The target is a DUF4440 domain-containing protein from Alteromonadales.

Target sequence: MTQKITQELLDELISLERQLLEPNVRESKERLSVMLDDDFYEISANGLLFNKRHVLSRLPNEKVPQFYNQDFRGQMLAENIAQLTYQAAYRRNAYSNLQYSFRMSIWRKNTSSWQLLFHQGTPSPEFALKYD

Starting minibinder sequence: GAEERKRQVKALRKEANRLVKKHNGLYEANPGNASDKDFQRELKKVFDKTTKVIRKLYDLMEKSGGKGEKEYKKVEKEFDKVDHNYWKVMVAN

Predicted structure:
């Protein structure tokens, strides 16, 4: 039923995941709107549900946190639907405690571009970061 | 210099704690009336003030190379609860 994702596509989707964490992307409603599916919603690690409208309103006004993500895995759920899972850690700033989670994203290809359809974070125990 | 920075940090920490308590009090007094515009406006006023104080504390700590990190983390942990409750109200509307 699930199909193997090509490494090329996996790398492309990882790149898109990381672009959504960039300050210049998160500050731009226009860029976010292109990357988010119109049916997008997410469930935060704190149990809050945000749809596309909420995210477009919220993210540009937030201070961008420090995010780390690693150990991505992916699979195809259908011809134009991919699922990614990965470890993530974030903190509000350099002096805050890191919060650790496992994340899941569903990406859907619409016309010619991949858009984020769903995202959910689940709190997890601490893990070693592979960043400097 | 350093003595003035310590006084500023102490004053801002006290103000942050006061604002956190005020936000929690407002939230607890009106949890069932989240759609009330007057409630939302008052909660927003306190949230915005709290955010500004937290940013000032962070800026002072960063300029000092991280002095007072443990105490800042305690204030930030309480602010995380404030942030969660604030957005819970605002997302519902």
């Amino acid at each position: 039923m699930t199909q193997k994702i090509t490494q090329e596509l996996l790398d492309e989707l990882i790149s898109l995941e990381r672009q959504l964490l960039e300050p210049n992307v998160r500050e731009s409603k226009e860029r976010l709107s292109v990357m988010l599916d119109d049916d997008f919603y997410e469930i935060s690690a704190n149990g809050l549900l945000f749809n596309k409208r909420h995210v477009l309103s919220r993210l540009p006004n937030e201070k961008v946190p420090q995010f780390y993500n690693q150990d991505f895995r992916g699979q195809m759920l259908a011809e134009n639907i991919a699922q990614l899972t990965y470890q993530a850690a974030y903190r509000r700033n350099a002096y805050s405690n890191l919060q650790y989670s496992f994340r899941m994203s569903i990406w859907r290809k619409n016309t010619s571009s991949w858009q984020l359809l769903f995202h959910q974070g689940t709190p997890s125990p601490e893990f070693a970061l592979k960043y400097d | 210099g350093a003595e003035e920075r310590k006084r500023q940090v102490k004053a801002l920490r006290k103000e942050a704690n006061r604002l956190v308590k005020k936000h929690n009090g407002l939230y607890e007094a009106n949890p069932g009336n989240a759609s009330d515009k007057d409630f939302q406006r008052e909660l927003k006023k306190v949230f915005d003030k709290t955010t500004k104080v937290i940013r000032k504390l962070y800026d002072l700590m960063e300029k000092s190379g991280g002095k007072g990190e443990k105490e800042y983390k305690k204030v930030e942990k309480e602010f995380d609860k404030v942030d969660h409750n604030y957005w819970k109200v605002m997302v519902a509307n």

Every structure and binding outcome here is a prediction drawn from a model of the interface, not a measurement.

Would E69D be likely to weaken the binder's hold on the target? Glu69 sits in the binder's third helix. The starting design, our first baseline, has no reliable placement on the target, so no contacts can be assigned to it.

Result: Yes, the predicted hold weakens. The binder still lacks a dependable pose, leaving no contacts to explain why the shorter acid does worse.

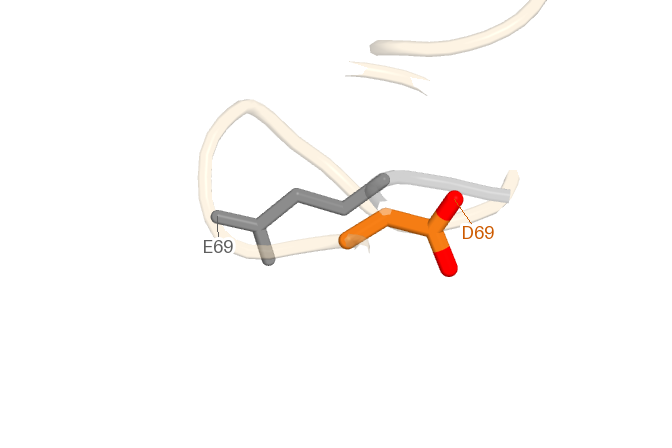
E69D, with the old binder laid onto the new pose and no target residue near enough to draw; close-ups show old side chains in gray, new ones in orange and target residues in blue. Only one of the repeated predictions is pictured each time, with dashes for its possible hydrogen bonds; the text counts only contacts that most of the models share.

How does E76K compare with the baseline? It reverses the charge of binder Glu76, another third-helix residue with no assignable partners.

Result: It probably underperforms. The placement remains uncertain, so the cause is unclear, and the starting design stays as the baseline.

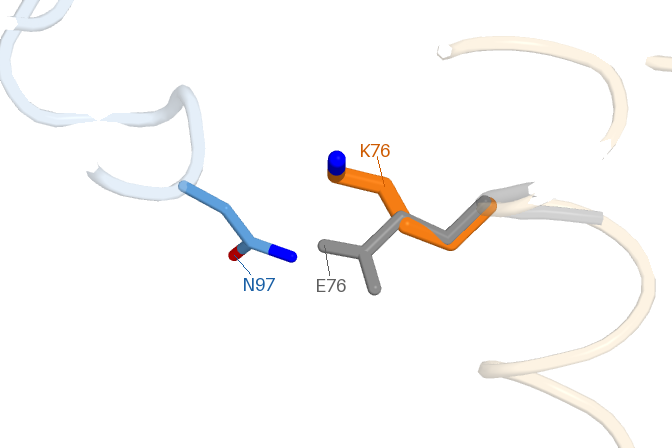
E76K with target Asn97, the old binder laid onto the new pose.

Is E69V affinity-enhancing, affinity-reducing or neutral? This step replaces binder Glu69, whose contacts are unknown, with a small hydrophobic residue.

Result: Strongly affinity-enhancing, by prediction. The binder now takes a well-defined pose, with Val69 against Tyr95 in a target loop. The aromatic ring probably suits a nonpolar neighbor better than either acid, since burying a charge is costly. E69V joins the baseline.

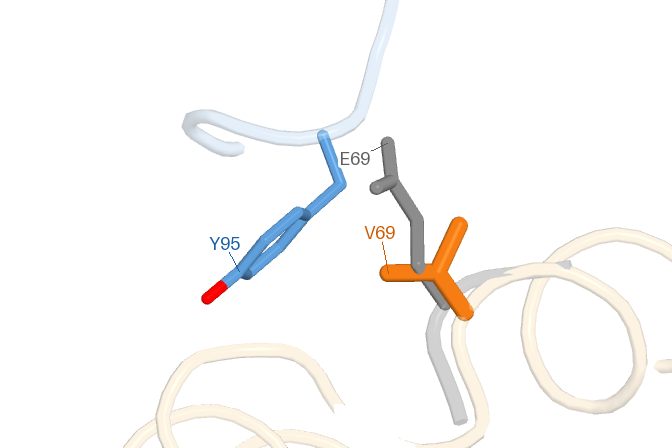
E69V with target Tyr95, the old binder laid onto the new pose.

Is E76N likely to loosen the binder's grip? In the new baseline, binder Glu76 lies against target Arg92, forms a salt bridge with it, and hydrogen-bonds to target Asn93 and Ser96.

Result: Unlikely; the predicted grip stays about the same. Asn76 hydrogen-bonds to target Arg92 and Ser96, while binder Tyr72 and Phe79 settle against target Tyr95 and Arg92, respectively. These gains may offset losing the salt bridge and a backbone hydrogen bond from binder Gly66 to target Tyr95. Glu76 stays.

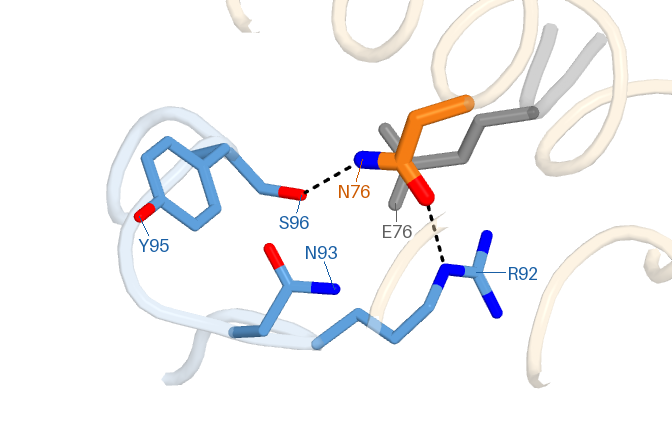
E76N with target Arg92, Asn93, Tyr95 and Ser96.

How does E76W fare against the baseline? It puts a bulky aromatic in place of binder Glu76, the partner of target Arg92, Asn93 and Ser96.

Result: It probably matches the baseline, and is not kept. Trp76 gives up the polar bonds but still rests on target Arg92. Aromatic rings pair well with arginine, which may make up the difference.

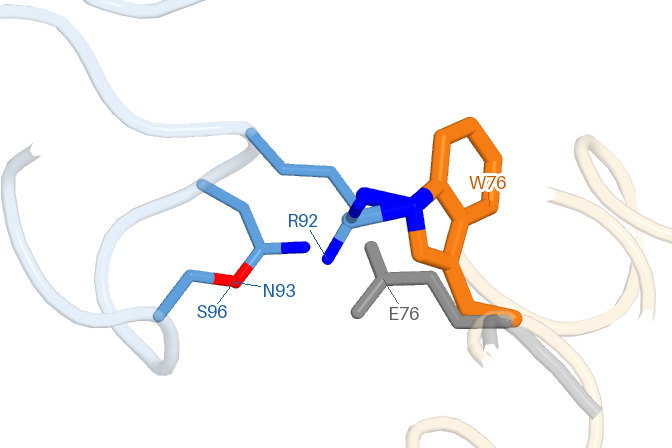
E76W with target Arg92, Asn93 and Ser96.

Does E62W raise affinity, lower it or leave it alone? The binder's Glu62, in the second helix, only grazes target Tyr95.

Result: It lowers predicted affinity and is dropped. Trp62 makes fuller contact with target Tyr95, so the contacts do not explain the loss. Extra packing alone is no guarantee of a better design.

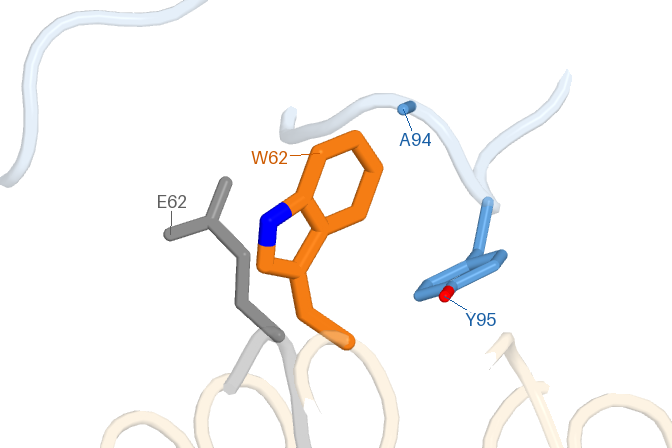
Binder mutation E62W with target Ala94 and Tyr95.

Would N93D compromise the hold? The binder's Asn93, in the loop at the end of its chain, hydrogen-bonds through its backbone to target Arg53.

Result: Probably not; the computed hold is much the same. Asp93 only brushes target Arg53 and forms no salt bridge, despite the opposite charges. This end of the binder may contribute little, and the asparagine stays.

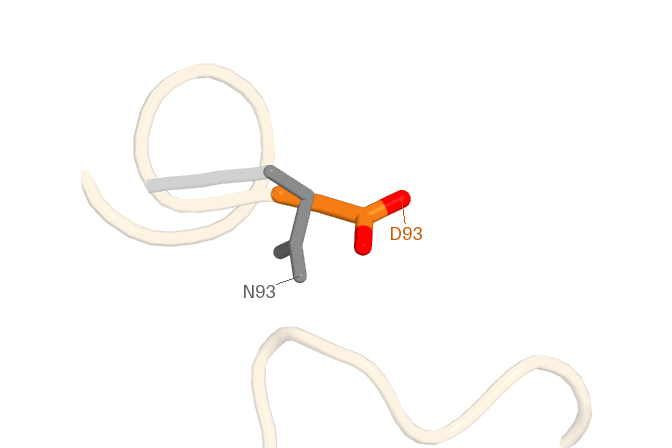
Binder mutation N93D, with no target residue close enough to draw.

How does K88I measure up to the baseline? Binder Lys88, in the third helix, rests against Leu48 on a target strand.

Result: It is predicted to fall short. Although more hydrophobic, Ile88 hardly reaches target Leu48. Lysine's long hydrocarbon stem probably spans a gap that the shorter, branched side chain cannot, so Lys88 remains.

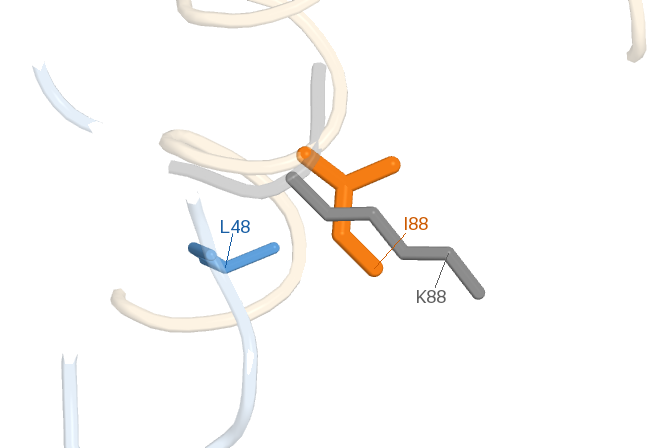
K88I with target Leu48.

Should V69F count as enhancing, reducing or neutral for affinity? It enlarges binder Val69, which sits against target Tyr95.

Result: Neutral, in the prediction. Phe69 meets the same tyrosine, suggesting that there is room for a ring but valine already supplies the useful nonpolar contact. The baseline keeps Val69.

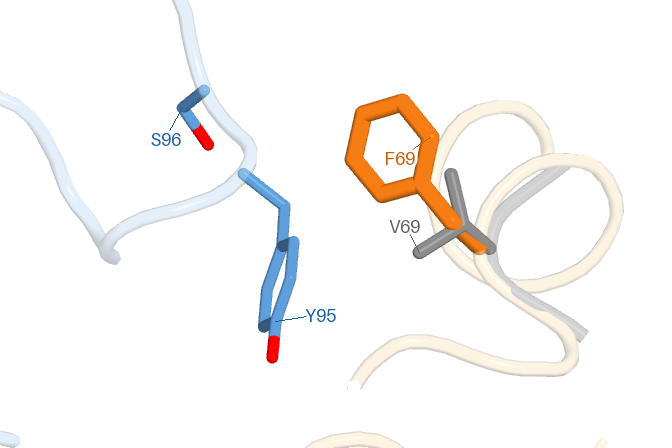
V69F with target Tyr95 and Ser96.

Is K73A likely to weaken binding? Lys73, in the binder's third helix, donates a hydrogen bond to the backbone of target Tyr95.

Result: Unlikely; modeled binding holds about steady. Ala73 has no lasting contact with the target, so the lysine's bond seems to be worth little, perhaps because water competes for it. The baseline is unchanged.

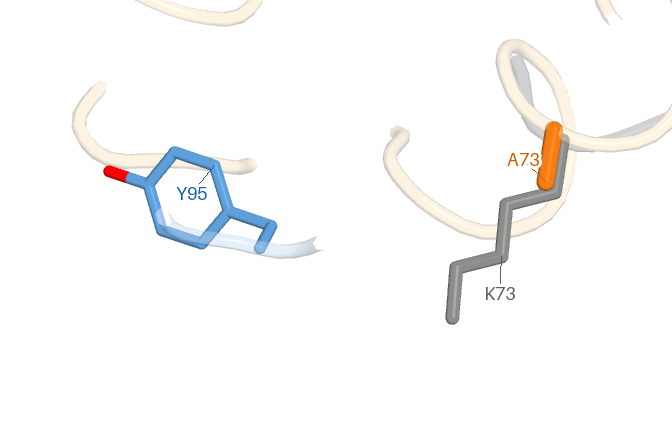
K73A with target Tyr95.

Where does R55Y stand relative to the baseline? Binder Arg55, in the second helix, makes only glancing contact with the target loop residues Asn61, Glu62 and Lys63.

Result: It probably outperforms the baseline. Tyr55 packs against target Glu62 and Lys63 and hydrogen-bonds to the latter's backbone. Binder Asp59 gains a salt bridge to target Lys63 and binder Phe79 meets target Arg92, though binder Tyr58 leaves target Asn93. The ring likely gives the loop a firmer surface, and removing a positive charge near the target's lysine may also help. R55Y is carried forward.

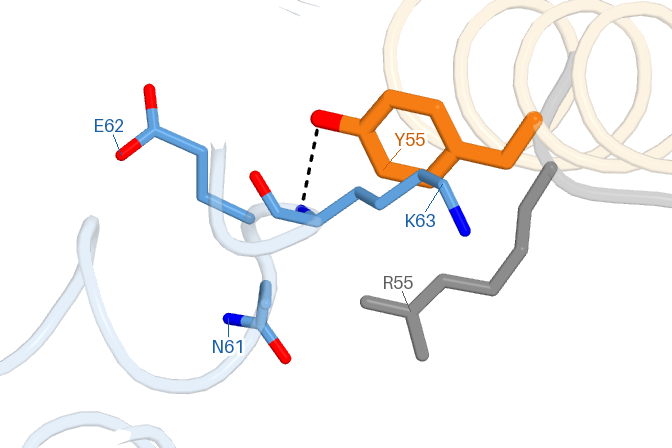
R55Y with target Asn61, Glu62 and Lys63.

Which way, if any, does V69G move affinity? Made on the E69V+R55Y baseline, it removes the binder side chain that lies against target Tyr95.

Result: Predicted affinity falls sharply, and the binder no longer has a reliable pose. Glycine offers the tyrosine no side chain and may also loosen the helix. Together with the acids and phenylalanine, this points to a need for nonpolar bulk here. Val69 stays.

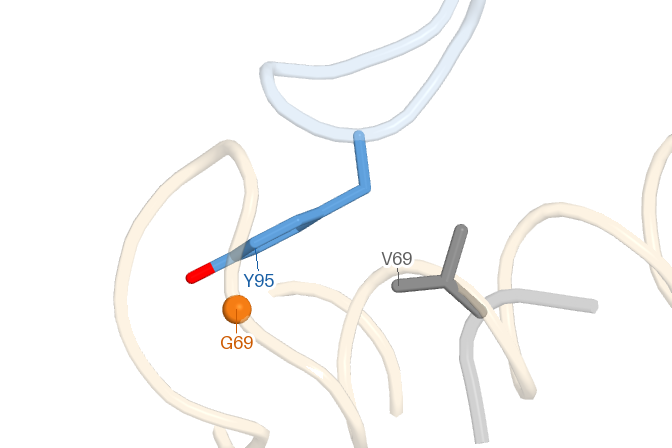
V69G with target Tyr95, the variant laid onto the earlier design's pose.

Would K73R loosen the hold? In the current baseline, binder Lys73 hydrogen-bonds to target Asn97.

Result: Unlikely; the expected hold is about the same. Arg73 bonds to the backbone of target Tyr95 instead. Binder Tyr58 regains target Asn93, while binder Glu76 loses its packing against target Arg92. As with alanine, the position appears tolerant, and the mutation is not adopted.

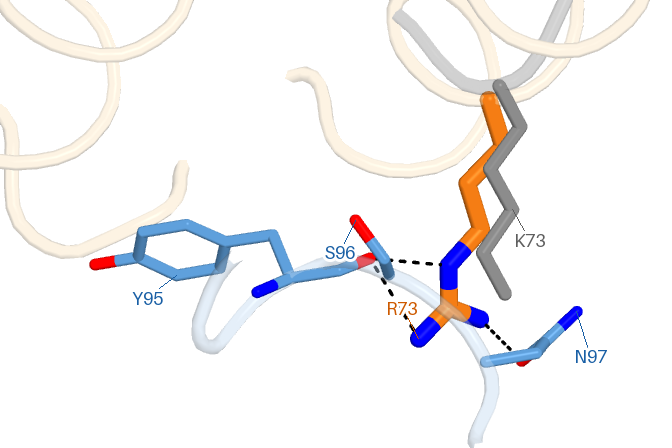
K73R with target Tyr95, Ser96 and Asn97.

How does W87Q compare with the baseline? Trp87, in the binder's third helix, lies against Phe50 on a target strand and Arg58 on a target helix.

Result: It probably underperforms, and is set aside. Gln87 reaches both residues plus target Leu48. Binder Tyr58 and Met90 also gain contacts, though binder Tyr55 loses its packing with target Glu62. The contacts alone do not explain the drop, but a flexible amide is plausibly a poor substitute for a broad ring beside phenylalanine and arginine.

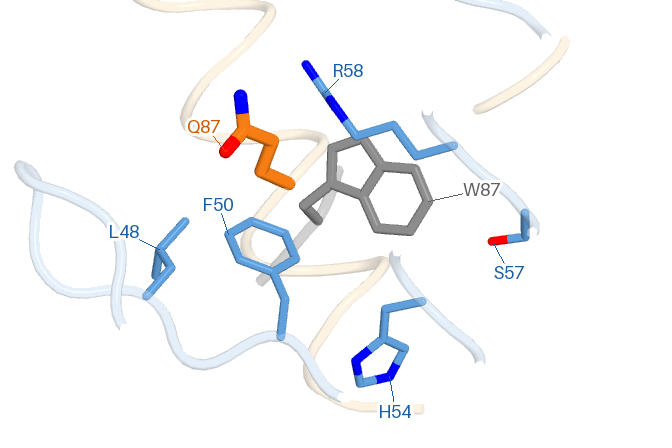
W87Q with target Leu48, Phe50, His54, Ser57 and Arg58.

Is E76N enhancing, reducing or neutral now that the binder carries Tyr55? Here binder Glu76 packs and forms a salt bridge with target Arg92, and hydrogen-bonds to target Ser96.

Result: Again predicted to be affinity-neutral. Asn76 hydrogen-bonds to target Asn93 and Ser96, and binder Tyr72 picks up target Tyr95, which may compensate for the lost charge pair. Glu76 is retained.

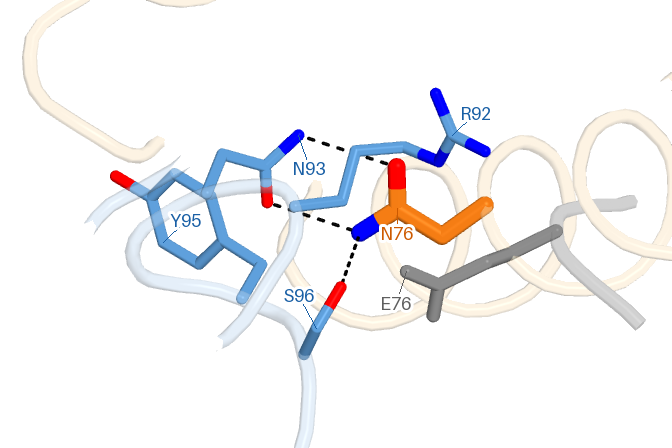
E76N with target Arg92, Asn93, Tyr95 and Ser96.

Would I54F be likely to compromise the grip? Ile54, in the binder's second helix, has no consistent contact with the target.

Result: Unlikely; the grip is predicted to tighten. Phe54 reaches target Arg92, where its ring may interact favorably with the positive charge. Binder Tyr58 gains a hydrogen bond to that arginine's backbone and packs against target Asn93, while binder Lys73 bonds to the backbone of target Tyr95. These gains apparently outweigh the lost links from binder Glu76, Phe79 and Asp83 to target Ser96, Arg92 and Arg58, respectively. I54F joins the baseline.

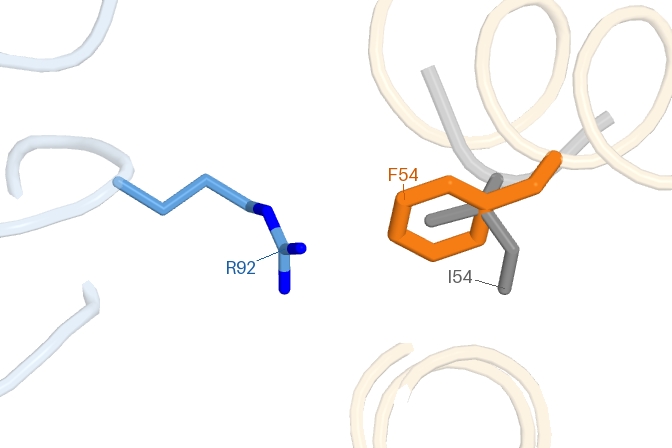
I54F with target Arg92.

How does Y58Q fare against this new baseline? Binder Tyr58, in the second helix, touches target Lys63, Arg92 and Asn93 and hydrogen-bonds to the arginine's backbone.

Result: It probably comes out level. Gln58 keeps only the packing with target Arg92, and binder His84 leaves target Asn46. In possible compensation, binder Glu62 meets target Asn93 and binder Glu76 recovers its bond to target Ser96. Tyr58 stays.

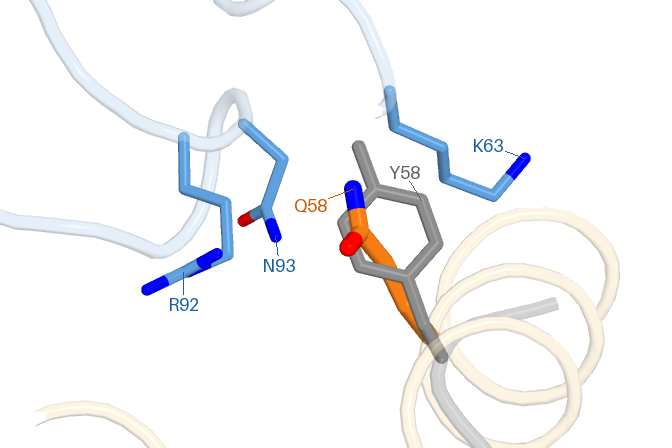
Y58Q with target Lys63, Arg92 and Asn93.

Does W87H enhance affinity, reduce it or make no difference? It gives a smaller, more polar ring to binder position 87, where tryptophan covers target Phe50 and Arg58.

Result: It greatly reduces predicted affinity and is rejected. The pose shifts, and His87 only skims target Arg58 and Glu62. Binder Tyr55 loses its packing with target Glu62, and binder Tyr58 lets go of target Arg92. That such losses reach the second helix suggests the tryptophan helps seat the whole binder.

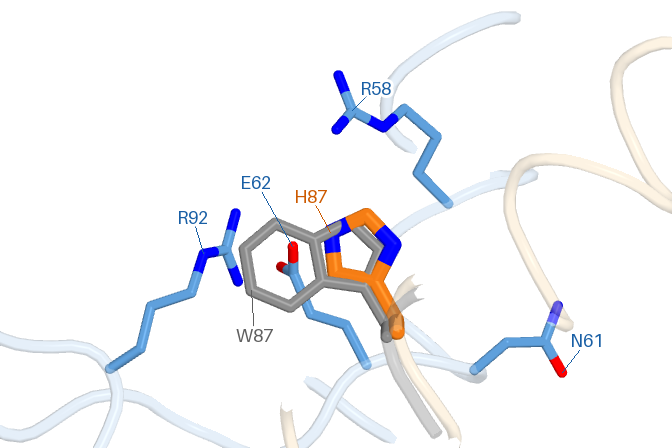
W87H with target Arg58, Asn61, Glu62 and Arg92, the old binder laid onto the new pose.

Is W87F likely to weaken the hold? This step swaps binder Trp87, still against target Phe50 and Arg58, for a nonpolar phenyl ring.

Result: Yes, the predicted hold weakens, though less than with histidine. Phe87 keeps both partners, and binder Asp83 regains its salt bridge to target Arg58. The contacts show no obvious loss, but tryptophan's larger surface probably fills this site better than any replacement tried. Trp87 stays.

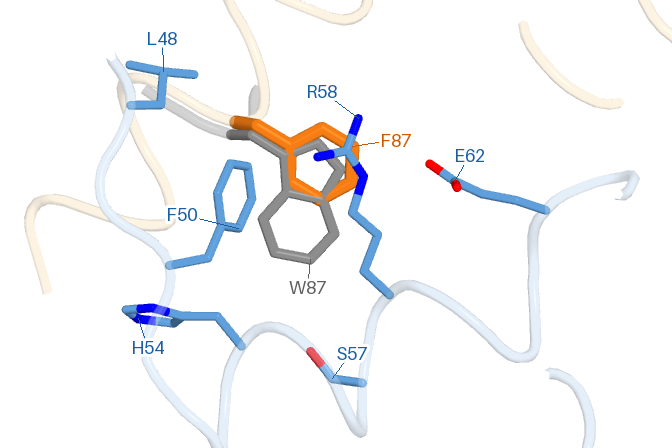
W87F with target Leu48, Phe50, His54, Ser57, Arg58 and Glu62.

The best design overall is E69V+R55Y+I54F, which has a confidently modeled interface and is predicted to bind far better than the start.

Final sequence: GAEERKRQVKALRKEANRLVKKHNGLYEANPGNASDKDFQRELKKVFDKTTKVFYKLYDLMEKSGGKGVKEYKKVEKEFDKVDHNYWKVMVAN

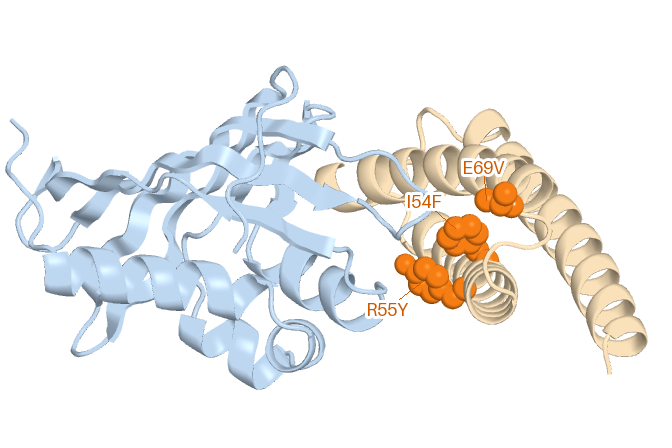
The whole final complex, with the target in pale blue, the binder in pale orange and the side chains that differ from the start as orange spheres.

So what does this target want from a binder? Above all, the predictions favor a hydrophobic residue at binder position 69, valine or phenylalanine, against target Tyr95, and tryptophan at position 87 against target Phe50 and Arg58. They also favor aromatics on the second helix: Tyr55 along target Glu62 and Lys63, and Phe54 against target Arg92. At binder position 88, lysine's reach toward target Leu48 appears useful.

Binder positions 58, 73, 76 and 93 tolerate the substitutions tried, even when a hydrogen bond or salt bridge disappears. The predictions argue against an acid or glycine at binder position 69, a smaller residue at 87, isoleucine at 88 and tryptophan at 62. Lysine at 76 is also disfavored, although that evidence comes only from a design with no reliable pose.